A tryptophan on a β-strand is the most distinctive residue of this site on the target, a CheW-like domain-containing protein from Cyanophyceae. The binder was a 122-residue nanobody. Every structure and binding outcome described here came from computation rather than experiment.

Target sequence: MKSSAIALRSIPEQLGQVYLKFDLGAKVPVVVPMNYVREAISRSLQQLTPMPDMPPYVLGLMHRQAQVMWAIDLAQLLEVGSINAHLAEQDFIILRVGSTSFAIAVHQIHGSTWLSAEEIQPSLSHAAGRFSHYLSGCVLKKQEVMFVLDAEAIVQSPNFQRTESF

Starting nanobody: QVQLVESGGGVVQPGRSLRLSCAASGFGFSVLDMGWYRQAPGKQRELVASINFSGSDINYADSVKGRFTISRDNSKNTMYLQMNSLKPEDTAVYYCATLFYDYDDRVEAEHWGQGTQVTVSS

This is the structural model for those sequences.
Amino acid sequence: MKSSAIALRSIPEQLGQVYLKFDLGAKVPVVVPMNYVREAISRSLQQLTPMPDMPPYVLGLMHRQAQVMWAIDLAQLLEVGSINAHLAEQDFIILRVGSTSFAIAVHQIHGSTWLSAEEIQPSLSHAAGRFSHYLSGCVLKKQEVMFVLDAEAIVQSPNFQRTESF
Amino acid sequence: QVQLVESGGGVVQPGRSLRLSCAASGFGFSVLDMGWYRQAPGKQRELVASINFSGSDINYADSVKGRFTISRDNSKNTMYLQMNSLKPEDTAVYYCATLFYDYDDRVEAEHWGQGTQVTVSS
Repeated sequence: MKSSAIALRSIPEQLGQVYLKFDLGAKVPVVVPMNYVREAISRSLQQLTPMPDMPPYVLGLMHRQAQVMWAIDLAQLLEVGSINAHLAEQDFIILRVGSTSFAIAVHQIHGSTWLSAEEIQPSLSHAAGRFSHYLSGCVLKKQEVMFVLDAEAIVQSPNFQRTESF
Repeated sequence: QVQLVESGGGVVQPGRSLRLSCAASGFGFSVLDMGWYRQAPGKQRELVASINFSGSDINYADSVKGRFTISRDNSKNTMYLQMNSLKPEDTAVYYCATLFYDYDDRVEAEHWGQGTQVTVSS
């Protein structure tokens, strides 16, 4: 029921929404609902504040516009790769879930796409490990499998929740 | 949820120039593909120019190639349309819009501004 904009063509009545498409360094295409997306930025990893005793996929703390948030290597979190820590600049997508903001490092952003709820398969039976824990489904489109990121699951993970425990 | 406001329209003589601005408020401008549409009286709204979120992929309608230039400044959450060598047939209400691609890879508009009038007449 998202047809609030006046368009030259009617948006189909099937339920759906706009997603941001990006990939992780192994040509792993991922989409995330646009309503979680706040910003895309580039930052040197040297501008992050590293934190000891964190999982390897936690890159550190990012300071942005008077906010401090975790920066996460999403490929490493999903066990599909890792970023090159020696790059001068790293692309990030800033996500917001409820009152919590965090940054994910990604390989390349490809823009927005509209997906219907009917196109999204709730799980891949072939996925395992952390890969399946942080995804809410997948889409097969034109012989490409795109994975749907579960931003809520990332915020709810034990390591994310413990950042403020002491 | 982005909100869009156009500005820079007006009445000009043929051959003159105008620069339109589209100011975005809300979140997400830096990841949104954007476009300028126009609607002349009695005609359907048409895509005039499009620019992807990074500014690396730009397209124009044939009727404006070489005369119009689309650009964006993500640090200012603003998109622009420089319109040079204006002709009477460029008279229209100009709208900025966010774009997405449907599953057939056709470009669609989702969020619209209210429009700004451009009138080219002697």

Numbering is sequential along each chain, with no antibody scheme, and substitutions were always in the binder. Initially, the nanobody's CDR1 loop lay against the target around Arg38 and Ala40, CDR2 met target residues 109 to 111, and CDR3 followed the strand bearing that tryptophan, Trp114.

Trial 1 put valine in place of Phe100 in CDR3, which greatly raised predicted affinity over the starting design. Both side chains rested against the target's Val18 and Trp114, but the binder shifted, and its Tyr103 gained a hydrogen bond to the backbone of target Lys141. A smaller, β-branched side chain may fit better beside this strand. Val100 was carried forward.

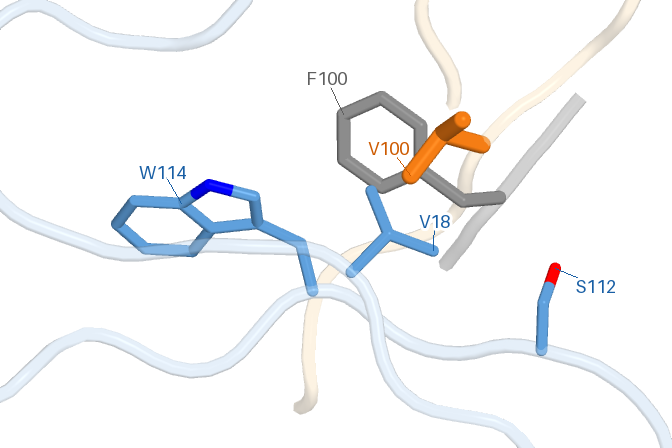
Valine (orange) in place of Phe100 (gray), with the target's Val18, Ser112 and Trp114 in blue. Here and below, any dashes link polar atoms that lie close in one sampled model; the text goes by what most predictions agree on, which may be fewer bonds.

In trial 2, leucine in place of Val107 in CDR3 left the binder about as potent in prediction as the best design so far. Valine had only grazed target Ile6, and leucine found no lasting partner. The binder's Tyr103 traded several contacts for one with target Glu119, apparently to little net effect. Valine stayed.

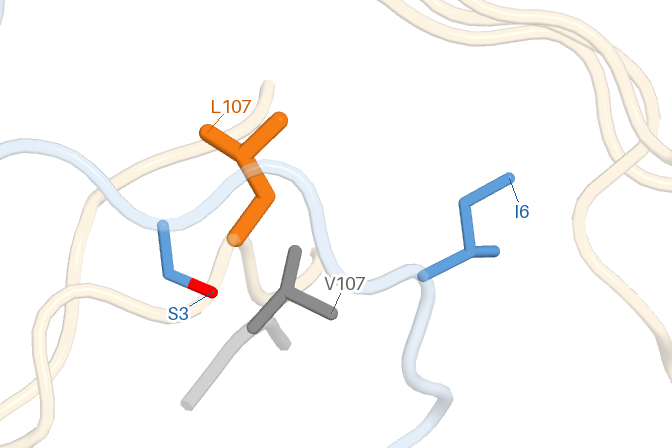
Leucine in place of Val107, with the target's Ser3 and Ile6.

Trial 3 combined serine in place of Gly28, leucine in place of Val107 and proline in place of Ala109, and computed affinity moved downward. Gly28 in CDR1 had made a backbone hydrogen bond with target Arg38, which serine lacked. In CDR3, proline reached target Arg9, while Tyr103 left target Lys141 and Lys142 as the binder shifted. Glycine may permit a backbone shape that serine resists, though its role was not isolated. None was kept.

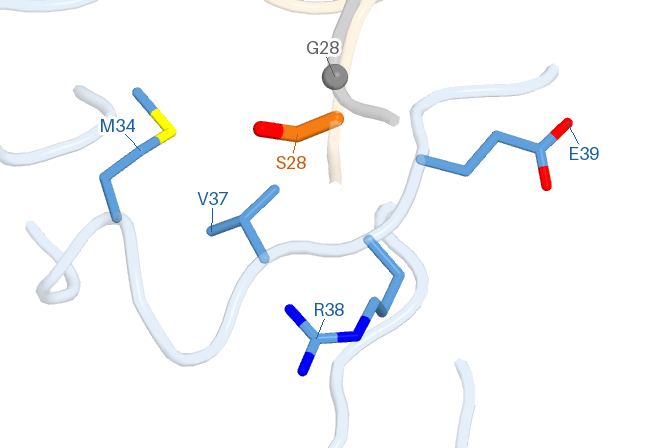
Serine in place of Gly28, with the target's Met34, Val37 and Arg38.

Trial 4, proline in place of Tyr103 in CDR3, lowered predicted affinity and was set aside. Tyrosine had lain against the target's Lys141, Lys142 and Met146, hydrogen bonding with both lysines and Glu144. Proline, in a shifted pose, met only target Trp114, probably lacking the reach to replace that network.

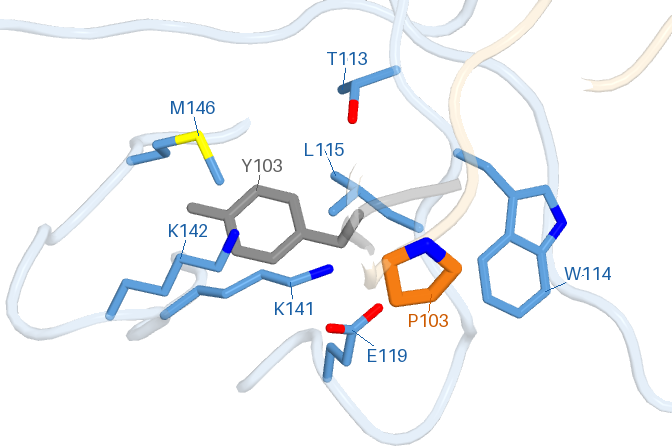
Proline in place of Tyr103, with the target's Trp114, Lys141, Lys142 and Met146.

In trial 5, phenylalanine in place of Val31, tyrosine in place of Asp57 and methionine in place of Tyr101 rendered the modelled binder far less potent. Val31 had nestled among the target's Leu20, Met34, Val37 and Ala40, Tyr101 had paired with the backbone of target Trp114, and Asp57 in CDR2 had been peripheral. The rejected variant could not be placed reliably, so crowding by phenylalanine is only one possible cause.

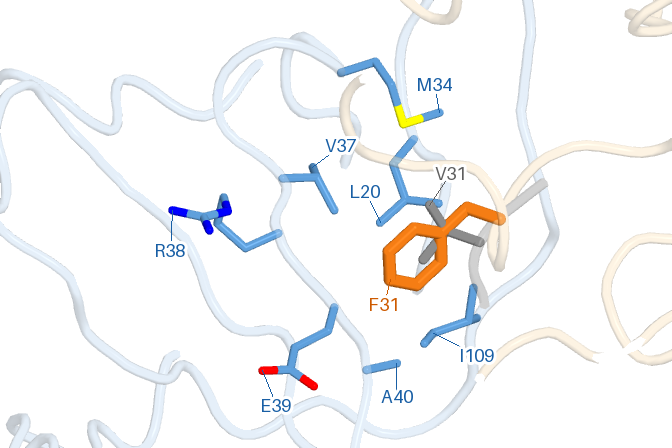
Phenylalanine in place of Val31, with the target's Leu20, Met34, Val37 and Ala40.

With serine in place of Val31 alone, in trial 6, expected affinity moved sharply downward. No dependable binding arrangement emerged. Small, polar serine presumably could not cover the hydrophobic patch around target Leu20 and Val37 as valine had, and valine remained.

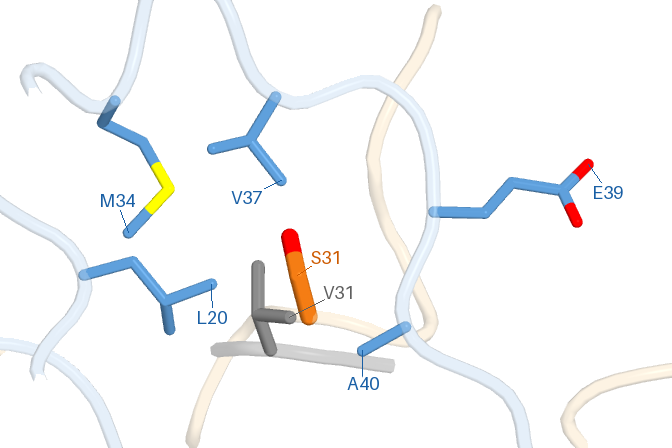
Serine in place of Val31, with the target's Leu20, Met34, Val37 and Ala40.

Trial 7 put leucine in place of Asp57, phenylalanine in place of Tyr101 and arginine in place of Tyr103, lowering predicted affinity. Leucine made no lasting contact, and phenylalanine kept the backbone bond to target Trp114 but lost the one to Thr113. Arginine exchanged the network around target Lys141 for contact with Glu119. A positive charge may sit poorly near the target's lysines, but the three effects could not be separated. All were dropped.

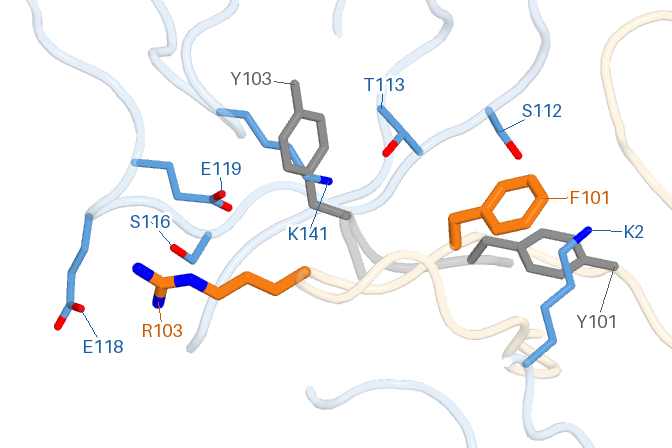
Arginine in place of Tyr103 and phenylalanine in place of Tyr101, with the target's Thr113, Glu119 and Lys141.

In trial 8, asparagine in place of Gly28, glycine in place of Tyr103 and leucine in place of Val107 made the binder much less potent in prediction. Asparagine touched target Arg38 without the backbone bond, and the binder's Phe27 lost that arginine too. Gly103 merely brushed target Lys141, and leucine stayed clear. Loosening CDR1 and CDR3 together may explain the large loss, and the set was discarded.

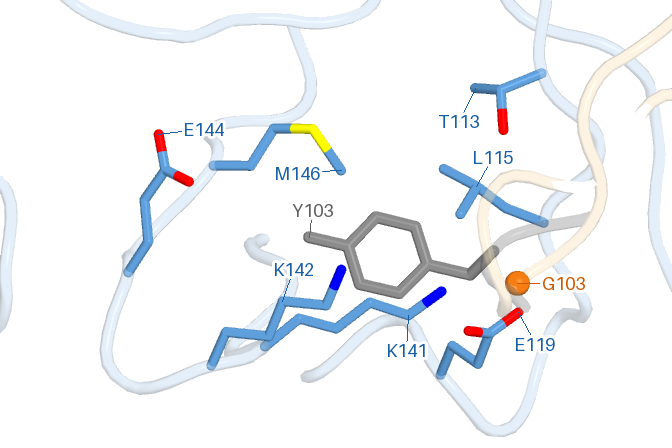
Glycine in place of Tyr103, with the target's Lys141, Lys142, Glu144 and Met146.

With tyrosine in place of Asp105 in CDR3, in trial 9, computed affinity fell. Aspartate had lightly touched the target's N-terminus and Lys142, whereas tyrosine found no steady partner and the binder shifted. A negative charge near lysine may help even without close contact. Aspartate was retained.

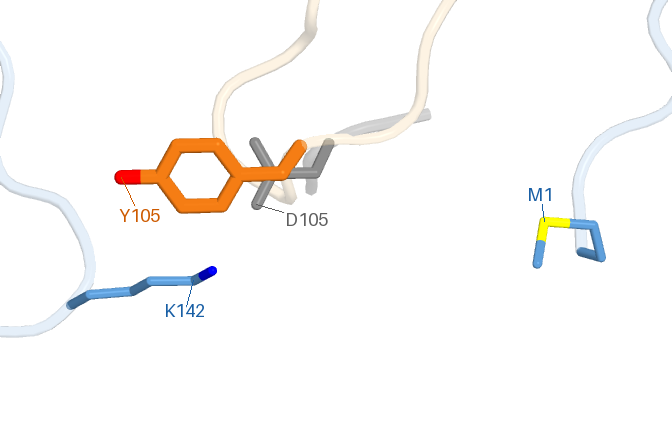
Tyrosine in place of Asp105, with the target's Met1 and Lys142.

Trial 10, tyrosine in place of Ser30 in CDR1, greatly lowered predicted affinity and was rejected. Serine had hydrogen bonded to the backbone of target Ala40, and the variant had no trustworthy placement. Tyrosine also carries a hydroxyl, but probably holds it too far out to serve here.

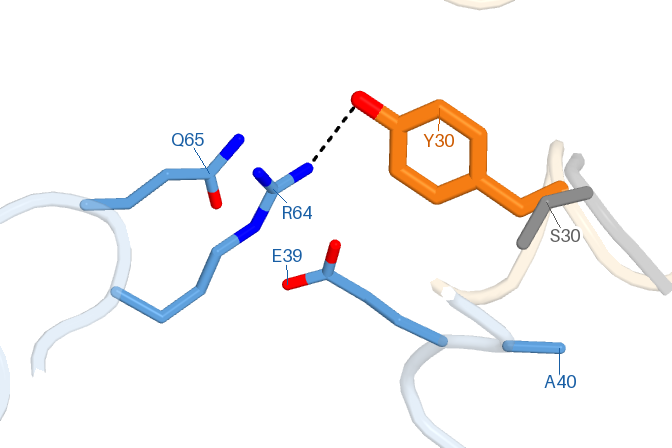
Tyrosine in place of Ser30, with the target's Glu39, Ala40, Arg64 and Gln65.

In trial 11, phenylalanine in place of Asp104 in CDR3 rendered the modelled binder less potent. Aspartate had skimmed target Lys141 and Lys142, while the ring engaged nothing consistently. The binder's Asp105 gained a salt bridge to Lys142, but its Tyr103 lost a bond to the Lys141 backbone and contact with target Met146, perhaps the greater cost. Asp104 stayed.

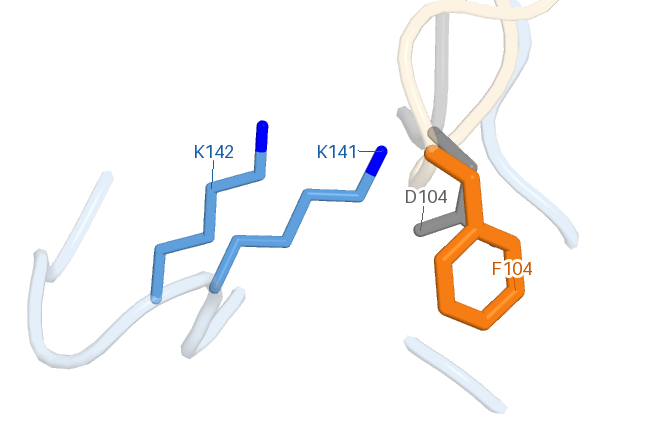
Phenylalanine in place of Asp104, with the target's Lys141 and Lys142.

Trial 12 brought tyrosine in place of Phe27, serine in place of Phe53 and arginine in place of Glu110, and expected affinity moved upward. Tyrosine preserved the contact with target Arg38, serine gave up most of CDR2's hold on target Ile109 and Gly111, and arginine lay against target Trp114, whereas glutamate had only grazed Val18. The binder shifted, adding contacts with target Glu39, Ala40 and Ser112 while losing some others. Arginine often pairs well with aromatic rings, but no single substitution can take the credit. All three were carried forward.

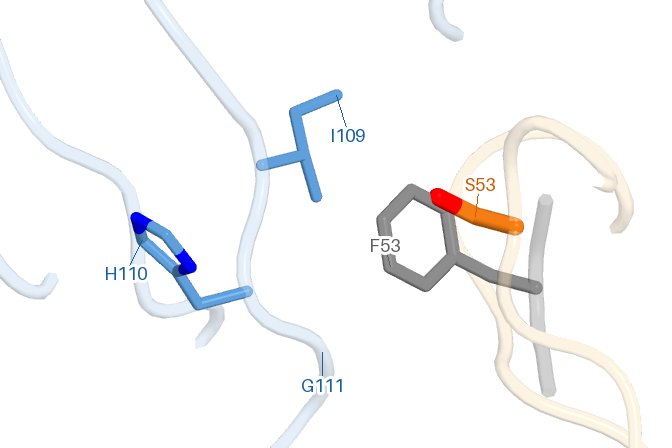
Serine in place of Phe53, with the target's Ile109, His110 and Gly111.

Trial 13, leucine in place of Asp102 in CDR3, lowered predicted affinity far below that of the best design so far and was dropped. Aspartate had made only glancing contact with the target's Thr113, Trp114 and Lys141, and the variant could not be positioned with confidence. Those contacts do not explain the loss; aspartate may have helped shape the loop.

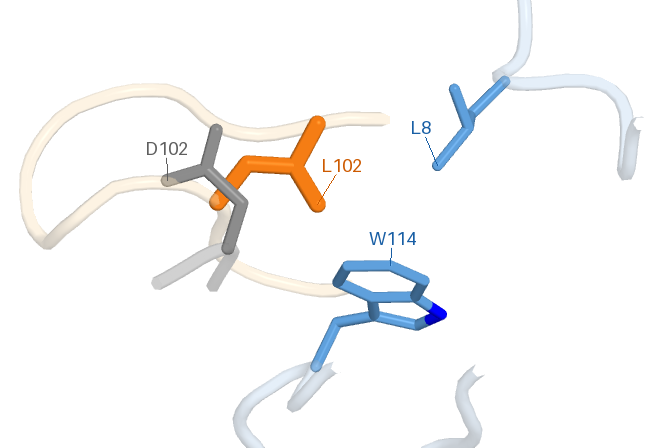
Leucine in place of Asp102, with the target's Leu8 and Trp114.

Trial 14 again put leucine in place of Val107, and the binder was predicted to be more potent. Neither residue steadily touched the target. The binder's Arg110 gained contact with target Val18, while its Tyr103 lost packing against target Glu119 and Lys141, which offers no clear explanation. The substitution had been neutral in trial 2, so its value seemed to depend on the surrounding sequence. Leu107 was kept.

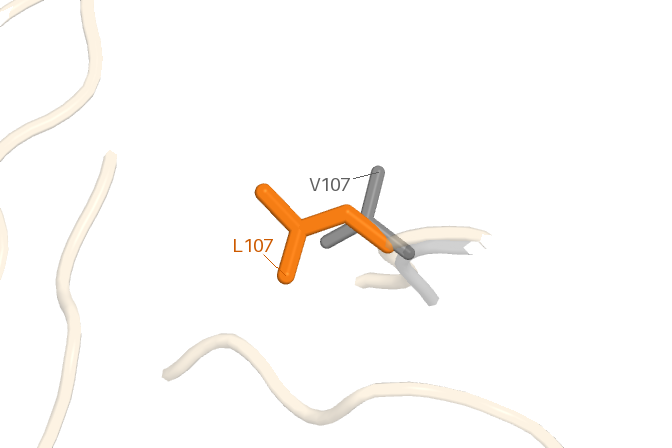
Leucine in place of Val107, with no target residue near enough to draw.

Trial 15 combined isoleucine in place of Val31, asparagine in place of Tyr101 and valine in place of Arg110, and computed affinity dropped steeply. The original residues had respectively met the target's Leu20 patch, its strand from Ser112 to Trp114, and its Val18. No reliable complex emerged, and none was adopted. Isoleucine may overfill the patch, and asparagine tends to suit strands poorly, but neither was tested alone.

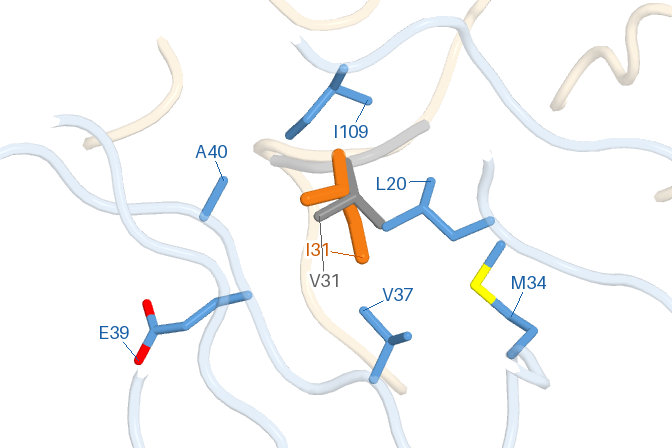
Isoleucine in place of Val31, laid onto the earlier design's pose, with the target's Leu20, Val37 and Ala40.

Trial 16 put methionine in place of Ser30, leucine in place of Tyr103 and isoleucine in place of Arg110, greatly lowering predicted affinity. Serine had bonded to target Ala40, tyrosine had lain along target Trp114, Leu115 and Ser116, and arginine had met target Val18. The discarded variant's placement was uncertain. Losing the serine hydroxyl could have contributed, consistent with trial 10.

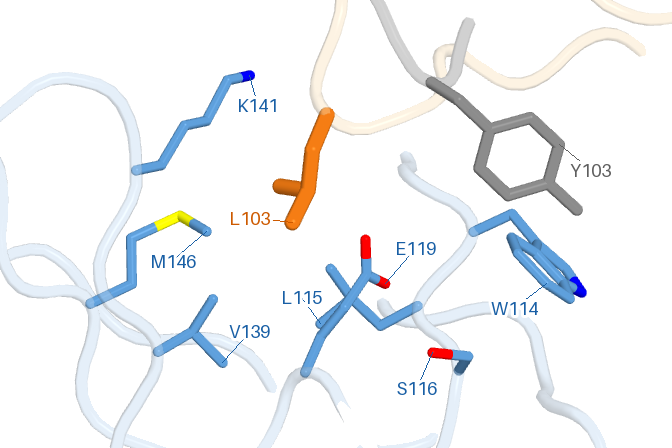
Leucine in place of Tyr103, with the target's Trp114, Leu115, Ser116 and Lys141.

In trial 17, lysine in place of Val31, tryptophan in place of Asp102 and leucine in place of Tyr103 rendered the modelled binder far less potent. No credible pose was found, and the set was rejected. A charge facing the target's Leu20 patch, added bulk in CDR3 and the loss of a ring beside target Trp114 were all plausible causes.

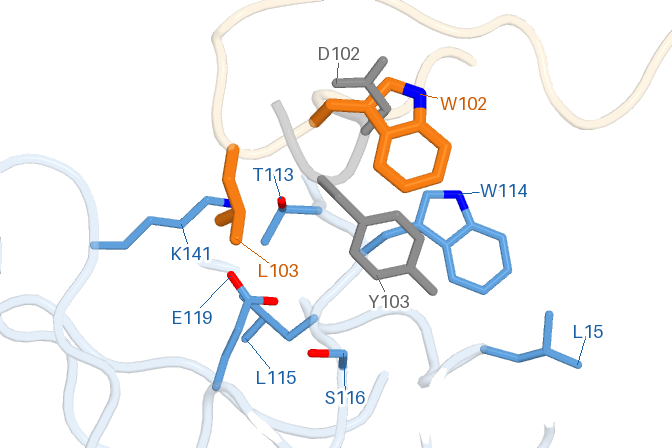
Leucine in place of Tyr103 and tryptophan in place of Asp102, laid onto the earlier design's pose, with the target's Thr113, Trp114 and Lys141.

With glutamine in place of Asp105, in trial 18, expected affinity moved far downward. In the best design so far, this aspartate formed salt bridges with target Lys141 and Lys142. The variant could not be placed dependably, but neutral glutamine cannot form such bridges, so the missing charge was the likely cause. Aspartate stayed.

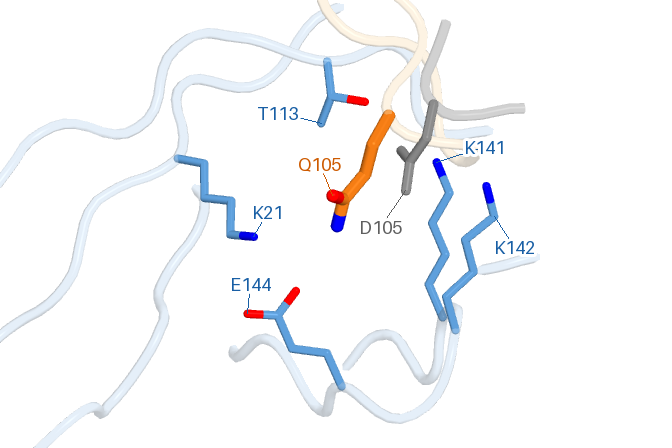
Glutamine in place of Asp105, laid onto the earlier design's pose, with the target's Lys141, Lys142 and Glu144.

The best design overall came from trial 14. It carried Tyr27, Ser53, Val100, Leu107 and Arg110, had a confidently modelled interface, and was predicted to bind far better than the start.

Final nanobody: QVQLVESGGGVVQPGRSLRLSCAASGYGFSVLDMGWYRQAPGKQRELVASINSSGSDINYADSVKGRFTISRDNSKNTMYLQMNSLKPEDTAVYYCATLVYDYDDRLEARHWGQGTQVTVSS

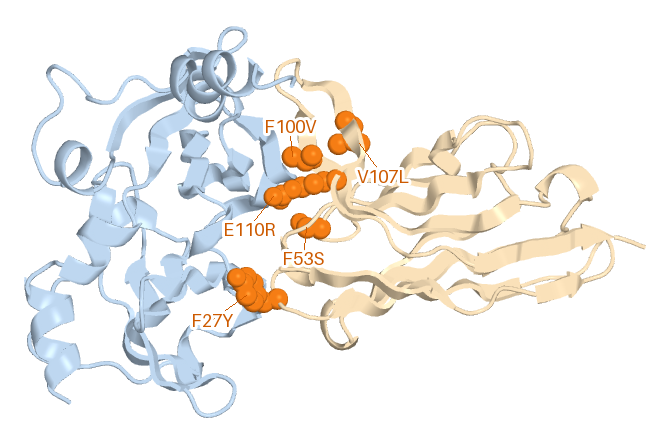
The final complex, with the target pale blue, the binder pale orange and side chains that differ from the start as orange spheres.

The predictions favor a binder that holds this target through CDR1 and CDR3. In CDR1, that means an aromatic residue at 27 and glycine at 28 against target Arg38, a small hydrogen-bonding serine at 30 beside target Ala40, and a compact, hydrophobic valine at 31 over target Leu20 and Val37.

In CDR3, they favor valine over phenylalanine at 100, backbone pairing of Tyr101 with the target's Trp114 strand, tyrosine at 103, and a negative charge at 105 facing target Lys141 and Lys142. Aspartates at 102 and 104 and, in the final setting, leucine at 107 were preferred despite sparse contact, while Tyr27, Ser53 and Arg110 were supported only as a group. The predictions argue against bulk at 30, polar or large residues at 31, hydrophobic replacements for the CDR3 aspartates, and substitutions that give up either loop's backbone hydrogen bonds to the target's strands.